Sequence variants of a minibinder directed at a Knr4/Smi1-like protein

The target was a Knr4/Smi1-like domain-containing protein from Planctomycetota.

Target sequence: MYDPNFNGKRLRRPGTTDEMINKLELSLGFQFPQEFHDCYLAANGFGIDHLLLVPVEEIPSFISKTRKWISAGHKHIADRFFPFIDNEYGPTGYFLEDDGELSDYMFVAVQERYHDDPRFDPDAFMEPSARSIWSYLTC

Starting binder sequence: HSRRTLVEARLNASDDAARAFIDALSDGQTAIGQTPDGSVFFFARREGDQLVLRLALAPDVDPADVSASDVLRDFDVDALR

Structure prediction before any mutation:
Amino acid sequence: MYDPNFNGKRLRRPGTTDEMINKLELSLGFQFPQEFHDCYLAANGFGIDHLLLVPVEEIPSFISKTRKWISAGHKHIADRFFPFIDNEYGPTGYFLEDDGELSDYMFVAVQERYHDDPRFDPDAFMEPSARSIWSYLTC
Amino acid sequence: HSRRTLVEARLNASDDAARAFIDALSDGQTAIGQTPDGSVFFFARREGDQLVLRLALAPDVDPADVSASDVLRDFDVDALR
């Protein structure tokens, strides 16, 4: 369990606001799908089993930290990755295709498979995950 | 990784537990909750006079043993206001 404040209470902590999500989107230059908005308006970060959805306030630093190590060899991958889930295998979140469209899948950046040689195929460490937050939380 | 079983249910205001959620939520608003033992995790979205539930059941939970109304019972919906 990655969320120590989950505590087994019945309903989750309060959601964030539209204003906070919009501010995050502006700062990232990225618009999250509607399901992200719906989820975070209901609960601003939470854990289930071994997963932690990062609170809105911490997402920018989580992304920056993730992009730092990916950028060592694969900046073009780092710039297109918008993780917000702290998974035991690696940061997980949305990914943009080369044309700027949202990928059909969320991705996990598997840190143990990372290699900073730019000739290394990024598919070796960027692994498709679930298609949606709901699907992800139930796998 | 244990895979959860996914169940969808739709309840209306005739169900007392669902009515409590419907009265506490704005139309289109979602609540997220979990049973204390973690065996059921849910998204509950108000759509008019109905509550649309998406339940994620732990692998050892038989879907036939789960009542959506029972899952919702005893939550303190005042926390949603």
């Amino acid at each position: 369990m990655y969320d120590p404040n989950f505590n087994g209470k019945r309903l989750r902590r309060p959601g964030t606001t539209d204003e906070m999500i919009n501010k995050l989107e502006l700062s990232l230059g990225f618009q999250f799908p509607q399901e992200f908005h719906d989820c975070y308006l209901a609960a601003n970060g939470f854990g289930i089993d071994h997963l932690l959805l990062v609170p809105v306030e911490e997402i920018p630093s989580f992304i920056s930290k993730t992009r730092k190590w990916i950028s060592a060899g694969h900046k073009h991958i780092a710039d297109r990755f918008f993780p917000f889930i702290d998974n035991e295998y690696g940061p997980t979140g949305y990914f943009l295709e080369d044309d700027g469209e949202l990928s059909d899948y969320m991705f996990v950046a598997v840190q143990e498979r990372y290699h900073d040689d730019p000739r290394f195929d990024p598919d070796a460490f960027m692994e498709p995950s679930a298609r949606s937050i709901w699907s992800y939380l139930t796998c | 990784h244990s895979r959860r079983t996914l169940v969808e249910a739709r309840l209306n205001a005739s169900d007392d537990a669902a009515r409590a959620f419907i009265d506490a939520l704005s139309d289109g608003q979602t609540a997220i909750g979990q049973t204390p033992d973690g065996s059921v995790f849910f998204f509950a979205r108000r759509e008019g006079d109905q509550l649309v539930l998406r339940l994620a059941l732990a692998p050892d939970v038989d879907p036939a043993d789960v009542s959506a109304s029972d899952v919702l019972r005893d939550f303190d919906v005042d926390a949603l206001r």

All structures and binding outcomes described here were computational predictions, and none was measured.

The first variant combined L6E, Q34K, R54W and A79K, and it was disfavored by the calculation. Three substitutions fell in the binder's strands and the fourth in a loop near its C terminus. Neither the starting design nor the variant could be placed reliably on the target, so no contact accounted for the difference. The starting design remained the parent sequence, the best so far and the basis for further substitutions.

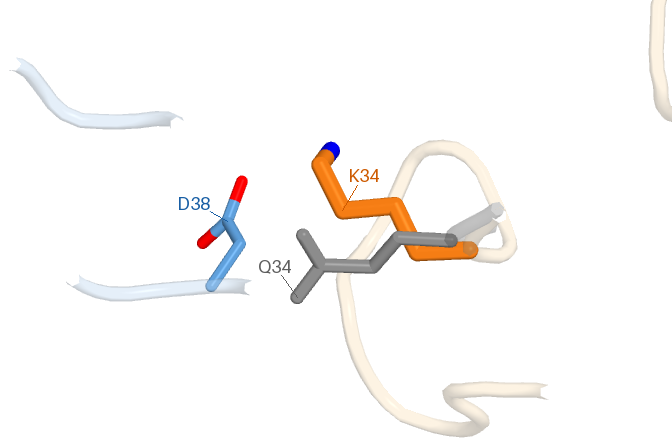
Q34K near target Asp38, with the old side chain in gray, the new one in orange and target residues in blue. Dashes in these pictures mark polar contacts in a single prediction; only those that persist from model to model count as bonds in the text.

Together, R4L, Q34E and A56S were expected to hurt binding. They removed a positive charge from the binder's N-terminal loop, added an acid to the second strand and put a hydroxyl on the fourth. The binding mode stayed uncertain, leaving the loss unexplained.

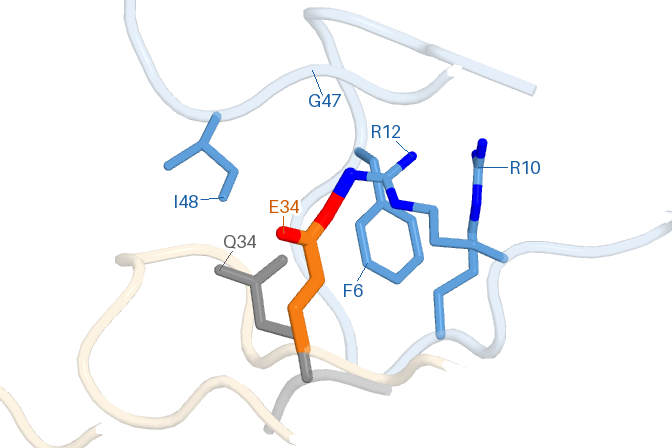
Q34E with target Phe6, Arg10, Arg12 and Ile48.

The pair R3H and R54L was also disfavored. Each removed an arginine, one from the N-terminal loop and one from the fourth strand, but without a dependable complex the cost could not be traced to either.

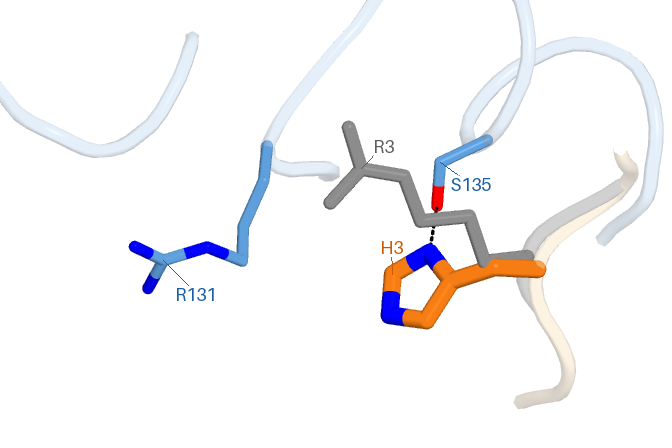
R3H beside target Arg131 and Ser135.

With R4N, L6V, L55F and L80M, binding was again expected to suffer. Besides losing Arg4, the binder exchanged three leucines for other hydrophobic residues. These changes in shape produced no well-defined interface.

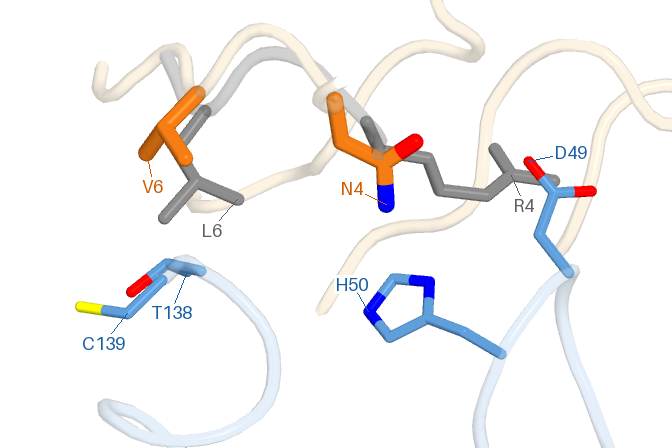
R4N and L6V with target Asp49, His50, Thr138 and Cys139.

R3G, I32L, F41Y and D74R formed the next variant, which the calculation disfavored. The two strand substitutions were conservative, whereas those in the loops removed one side chain and reversed the charge of another. The binder's position on the target was still unresolved.

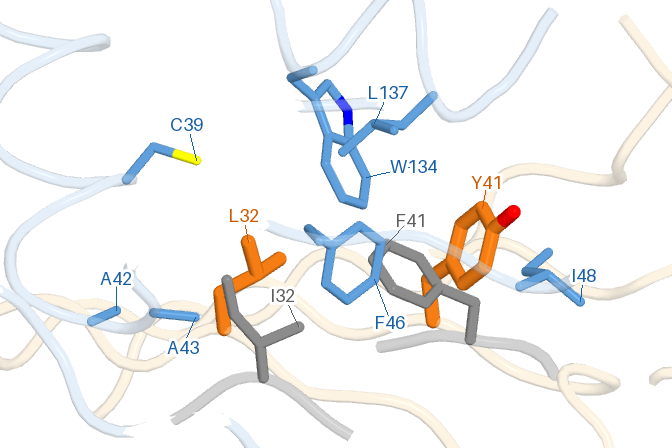
F41Y and I32L among target Ala42, Phe46, Ile48, Trp134 and Leu137.

The combination of R3H, F41K and D74W was expected to hurt. A charged lysine displaced an aromatic ring on the third strand, and a bulky tryptophan displaced a loop aspartate. There were no trustworthy contacts by which to judge them.

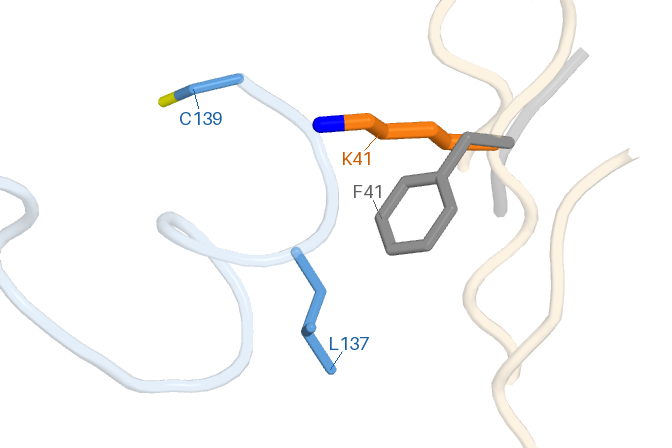
F41K near target Leu137 and Cys139.

S2F, R3H, Q34K and L55R were disfavored as a group. They added positive charge to the second and fourth strands and an aromatic residue near the N terminus, without giving the binder a definite site.

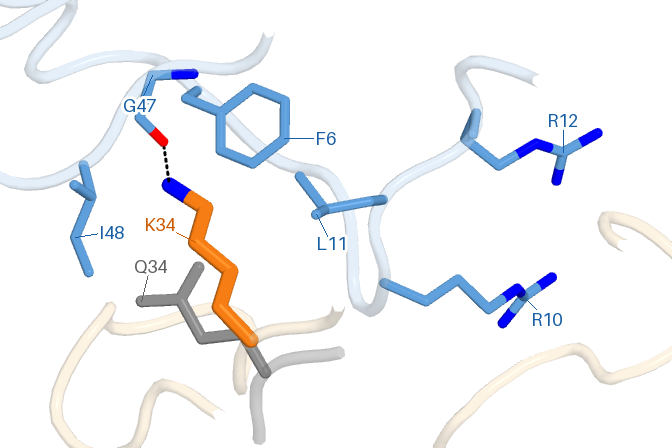
Q34K with target Phe6, Arg10, Leu11 and Arg12.

A variant carrying F41K, F43V and V77L was likewise expected to hurt binding. It lacked two phenylalanines of the third strand, and a loss of hydrophobic surface may have mattered, although no reliable complex was available to show it.

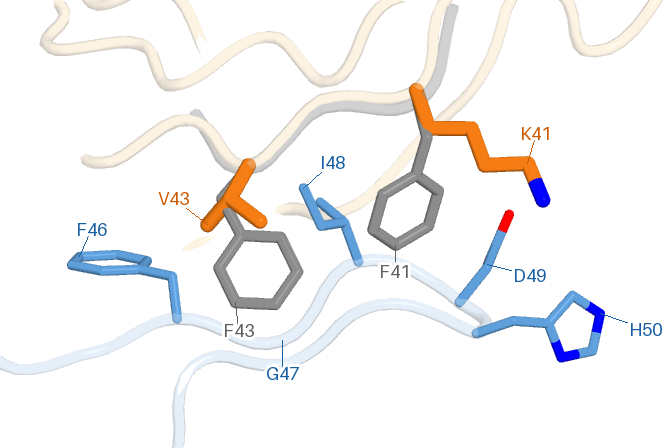
F41K and F43V beside target Phe46, Ile48, Asp49 and His50.

When R3S, R4E, F43V and F75V were introduced, the calculation disfavored the result. The binder gave up two N-terminal arginines and two aromatic rings, and its placement remained in doubt.

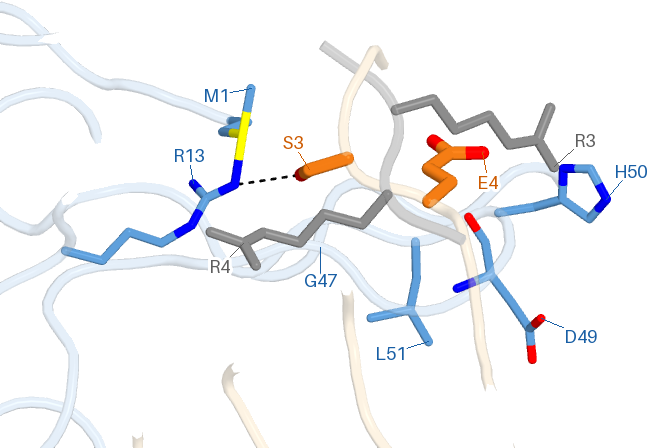
R4E and R3S with target Arg13, Asp49, His50 and Leu51.

R4L, F42N, R54H and F75Y were together expected to hurt. Two more arginine replacements accompanied polar changes at two phenylalanines, and once more no defined contacts explained the outcome. The parent sequence was still the starting design.

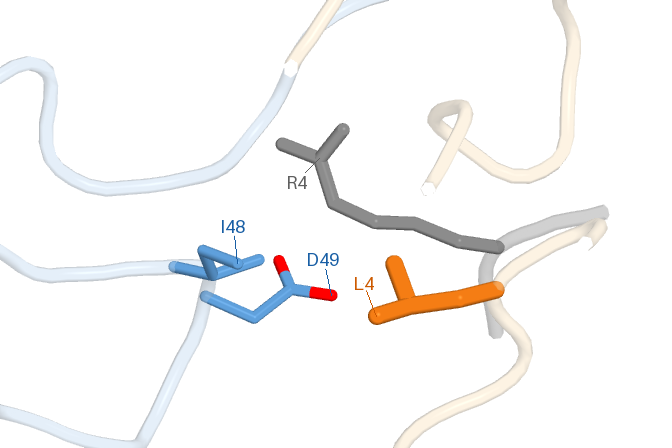
R4L near target Ile48 and Asp49.

The next variant carried S2T, T30L, Q34E and A79E and was favored by the calculation. For the first time the binder took up a well-defined position. In its N-terminal loop, Thr2 rested against target Asp49. On the second strand, Leu30 lay against target Ala42 and Trp134, while Glu34 formed a salt bridge with target Arg12. The binder's Glu79 made a hydrogen bond to the backbone of target Leu11.

The chemistry appeared complementary, since the leucine met a hydrophobic patch on the target's helices and both glutamates lay by a basic loop running from target Lys9 to Arg13. No single substitution could take the credit, and Q34E had already appeared in a disfavored combination. All four were carried into the new parent sequence.

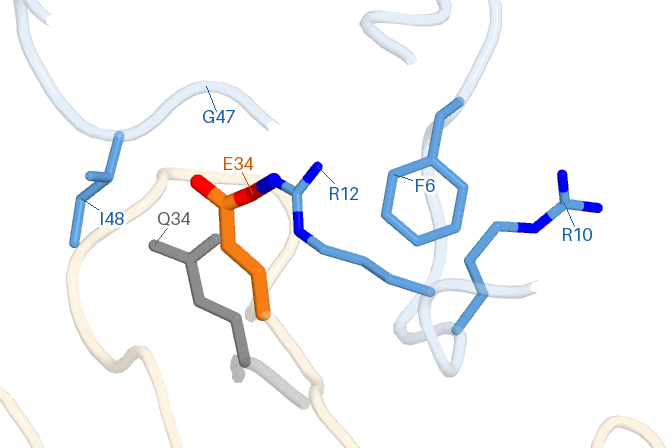
Q34E alongside target Phe6, Arg10, Arg12 and Ile48.

Applied to this parent, R3K, R4K, E34R and L80Q were expected to hurt binding severely, and the defined binding mode disappeared. In the parent, Arg3 had touched target Cys139, Arg4 had lain against target Ile48 and paired with target Asp49, and Leu80 had covered target Leu11. Lysine kept the charge of the arginines but not their flat guanidinium groups, and glutamine made a hydrophobic contact polar. E34R also put a positive charge where the binder had paired with target Arg12, a plausible source of repulsion, though its effect was not isolated.

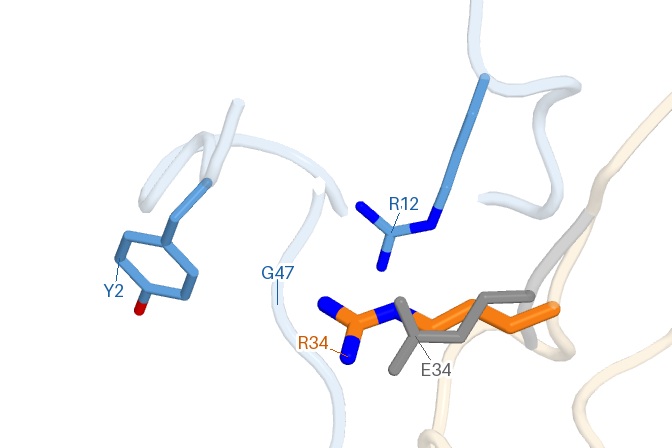
E34R with target Tyr2, Arg12 and Gly47.

The set R3M, L30V, R45Y and E79D was strongly disfavored, and the binder could no longer be positioned with confidence. Its Arg45, on the third strand, had formed a salt bridge with target Asp38 that tyrosine could not reproduce. Valine and aspartate were shorter than the binder's Leu30 and Glu79, and may have fallen short of target Ala42 and Trp134 and of the target Leu11 backbone, respectively. The residue touching target Cys139 had changed as well, so the loss could have had several causes.

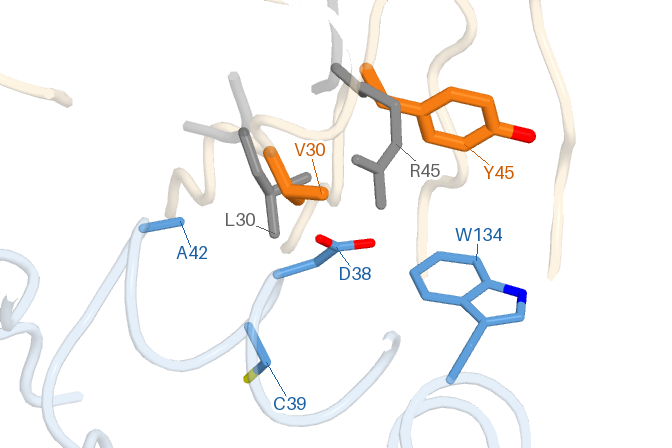
L30V and R45Y with target Asp38, Cys39, Ala42 and Trp134.

R3K, E34N and D74E were expected to hurt by a large margin. Here too the complex lost definition. The binder's Asp74 had made no consistent contact, and R3K preserved the charge beside target Cys139, whereas the shorter, neutral Asn34 could not form a salt bridge with target Arg12. That missing pair was a reasonable explanation, but Arg3 had been replaced in this and both preceding variants and may also have mattered.

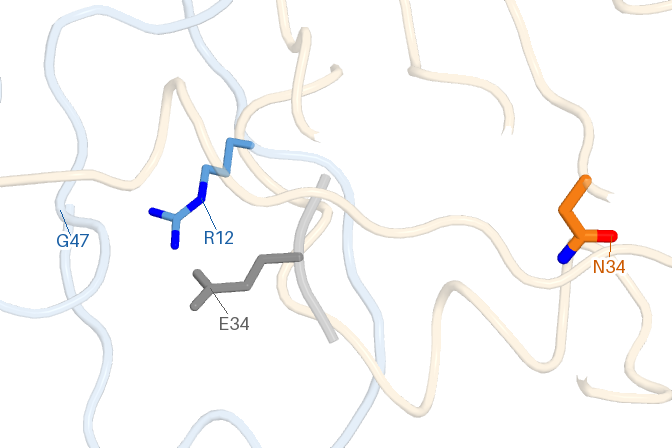
E34N beside target Arg12 and Gly47.

Four hydrophobic exchanges, L30M, I32V, F42L and F43I, were disfavored by the calculation. The binder stayed on the target but shifted. Met30 kept the contact with target Trp134 and met Cys39 in place of Ala42. The binder's Ile32 had shared a backbone hydrogen bond with target Arg12 and lain against Arg12, Ala42 and Phe46, whereas Val32 touched only target Ala43 and Phe46. On the third strand, Leu42 lost the faint contact of Phe42 with target Leu11, and Ile43 retained target Trp134 and Leu137 but no longer reached Phe46.

Elsewhere the binder's Arg45 and Val52 came against target Trp134 and its Arg54 against target Thr138, but the salt bridges from Glu34 to target Arg12 and from Arg45 to target Asp38 were lost. Hydrophobic character alone thus seemed insufficient, perhaps because the original shapes held the sheet where its polar partners could meet. The parent sequence was retained.

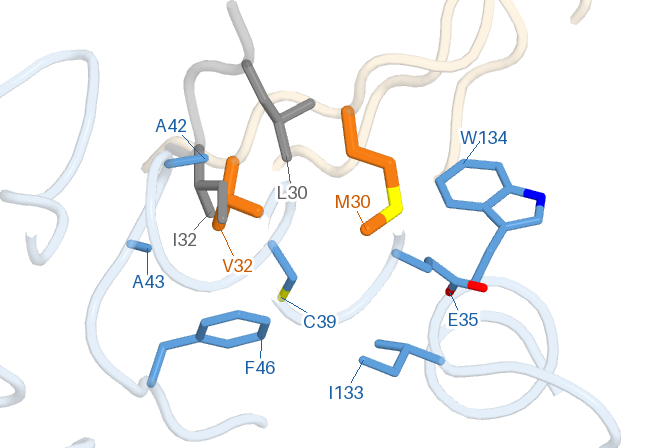
I32V and L30M among target Cys39, Ala42, Ala43, Phe46 and Trp134.

Two prolines, introduced by H1P and L6P, were expected to help binding greatly. The binder's His1 had made a backbone hydrogen bond to target Glu88, while Pro1 had no lasting contact. Pro6, in the first strand, lay against target Thr138 as the leucine had, and the binder's Ala56 newly touched target Trp134. These modest changes did not explain so large a gain. Proline restricts the backbone and might have steadied the N-terminal segment, but this was only an inference. Both substitutions entered the parent sequence.

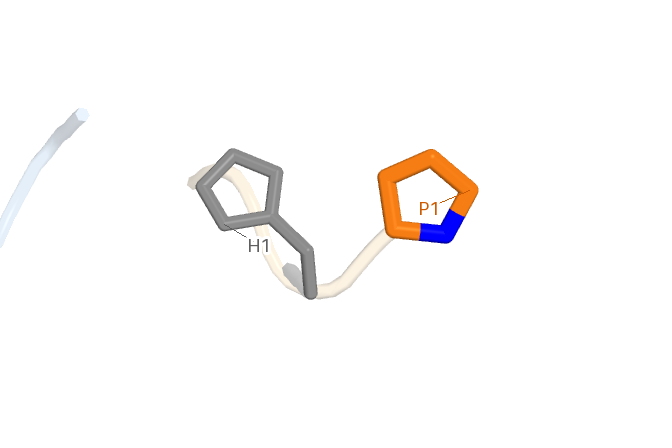
H1P, with no target residue near enough to be drawn.

Aromatic residues were introduced by R4Y, L30F and E34Y, a combination the calculation strongly disfavored. No reliable binding mode remained. In the parent, Arg4 had contacted target Ile48 and paired with Asp49, and Glu34 had joined a salt bridge to target Arg12 with a backbone hydrogen bond to target Arg10. Tyrosine could supply neither charge. Phenylalanine may also have been too bulky where the binder's Leu30 had met target Ala42, although the three effects could not be separated.

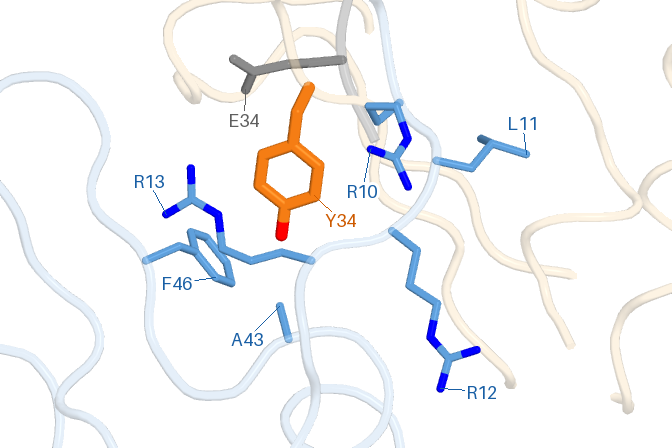
E34Y with target Arg10, Leu11, Arg12 and Arg13.

F21L and F43N were together expected to hurt binding badly. In the binder's first helix, Phe21 had rested on target Leu11, and the smaller leucine did not maintain that contact. Phe43 had lain against target Trp134 and Leu137, while Asn43 touched only the tryptophan. The binder's Ile32 gained a contact with target Cys39, but its Arg45 no longer lay against target Asp38. Both substitutions withdrew aromatic surface from hydrophobic partners, and a polar amide was probably ill suited to the patch around target Leu137. Neither was kept.

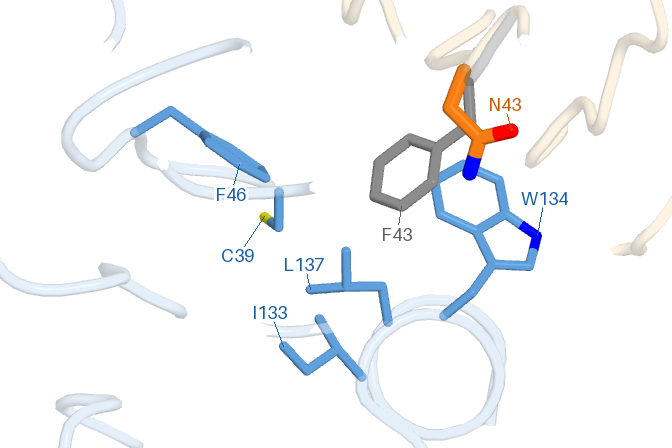
F43N among target Cys39, Phe46, Trp134 and Leu137.

A20R, R54N and L55M, made together, were favored by the calculation. Position 20, in the binder's first helix, had no steady contact before or after. On the fourth strand, Asn54 touched target Trp134 as the arginine had, and Met55 only grazed it, like the leucine before. The backbone hydrogen bond from the binder's Glu34 to target Arg10 was lost. The contacts therefore did not explain the gain, and all three substitutions were carried forward.

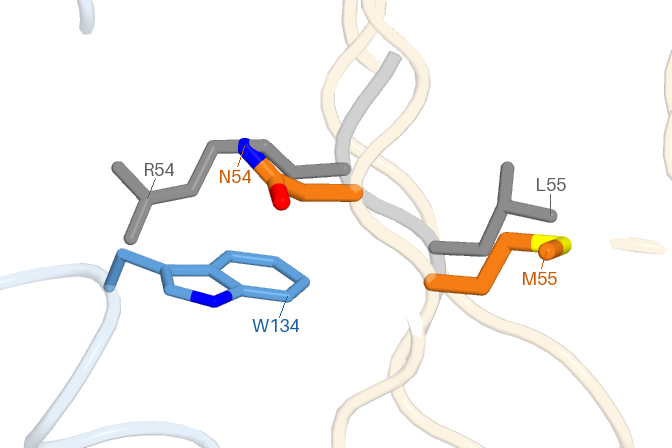
R54N and L55M beside target Trp134.

This variant was the best overall, with a confidently modelled interface and predicted binding far better than that of the starting design. It carried H1P, S2T, L6P, A20R, T30L, Q34E, R54N, L55M and A79E.

Final binder sequence: PTRRTPVEARLNASDDAARRFIDALSDGQLAIGETPDGSVFFFARREGDQLVLNMALAPDVDPADVSASDVLRDFDVDELR

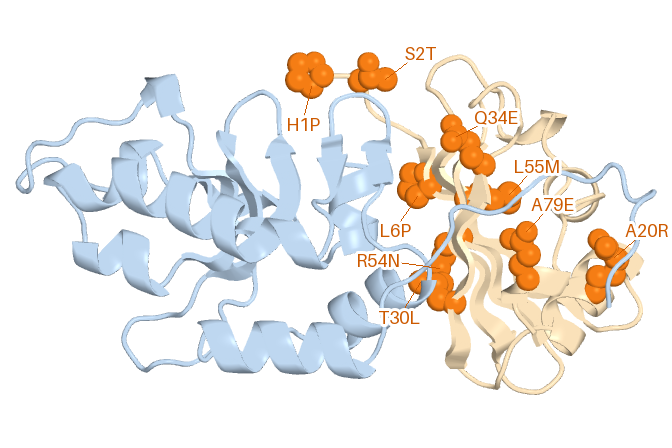
The final complex, with the target in pale blue, the binder in pale orange and side chains that differ from the start as orange spheres.

The predictions favored a binder that covered the target's hydrophobic patch with closely fitted nonpolar side chains. The binder's Phe41 and Phe43 both lay against target Phe46 and Trp134, reaching Ile48 and Leu137 respectively, while its Leu30 and Ile32 covered target Ala42. Small residues served at the margin, with Pro6 against target Thr138 and Asn54 and Ala56 against target Trp134. A second hydrophobic anchor, target Leu11, was met by the binder's Phe21, Phe42, Phe75 and Leu80.

Around these contacts, the predictions favored complementary charge and backbone pairing. Glutamate at binder position 34 paired with target Arg12, and at position 79 with target Arg10 and Arg13. Arginines at binder positions 4 and 45 paired with target Asp49 and Asp38, and the one at position 3 touched target Cys139. Backbone hydrogen bonds joined the binder's Ile32 to target Arg12, and its Val71, Arg73, Asp74 and Asp76 to target Lys9. Since substitutions were always tested in groups, the cautions apply to combinations: the calculation disfavored those that removed or reversed these charges, replaced Arg3 or Leu30, shortened Ile32 or Glu79, or exchanged the interface phenylalanines for smaller or polar residues.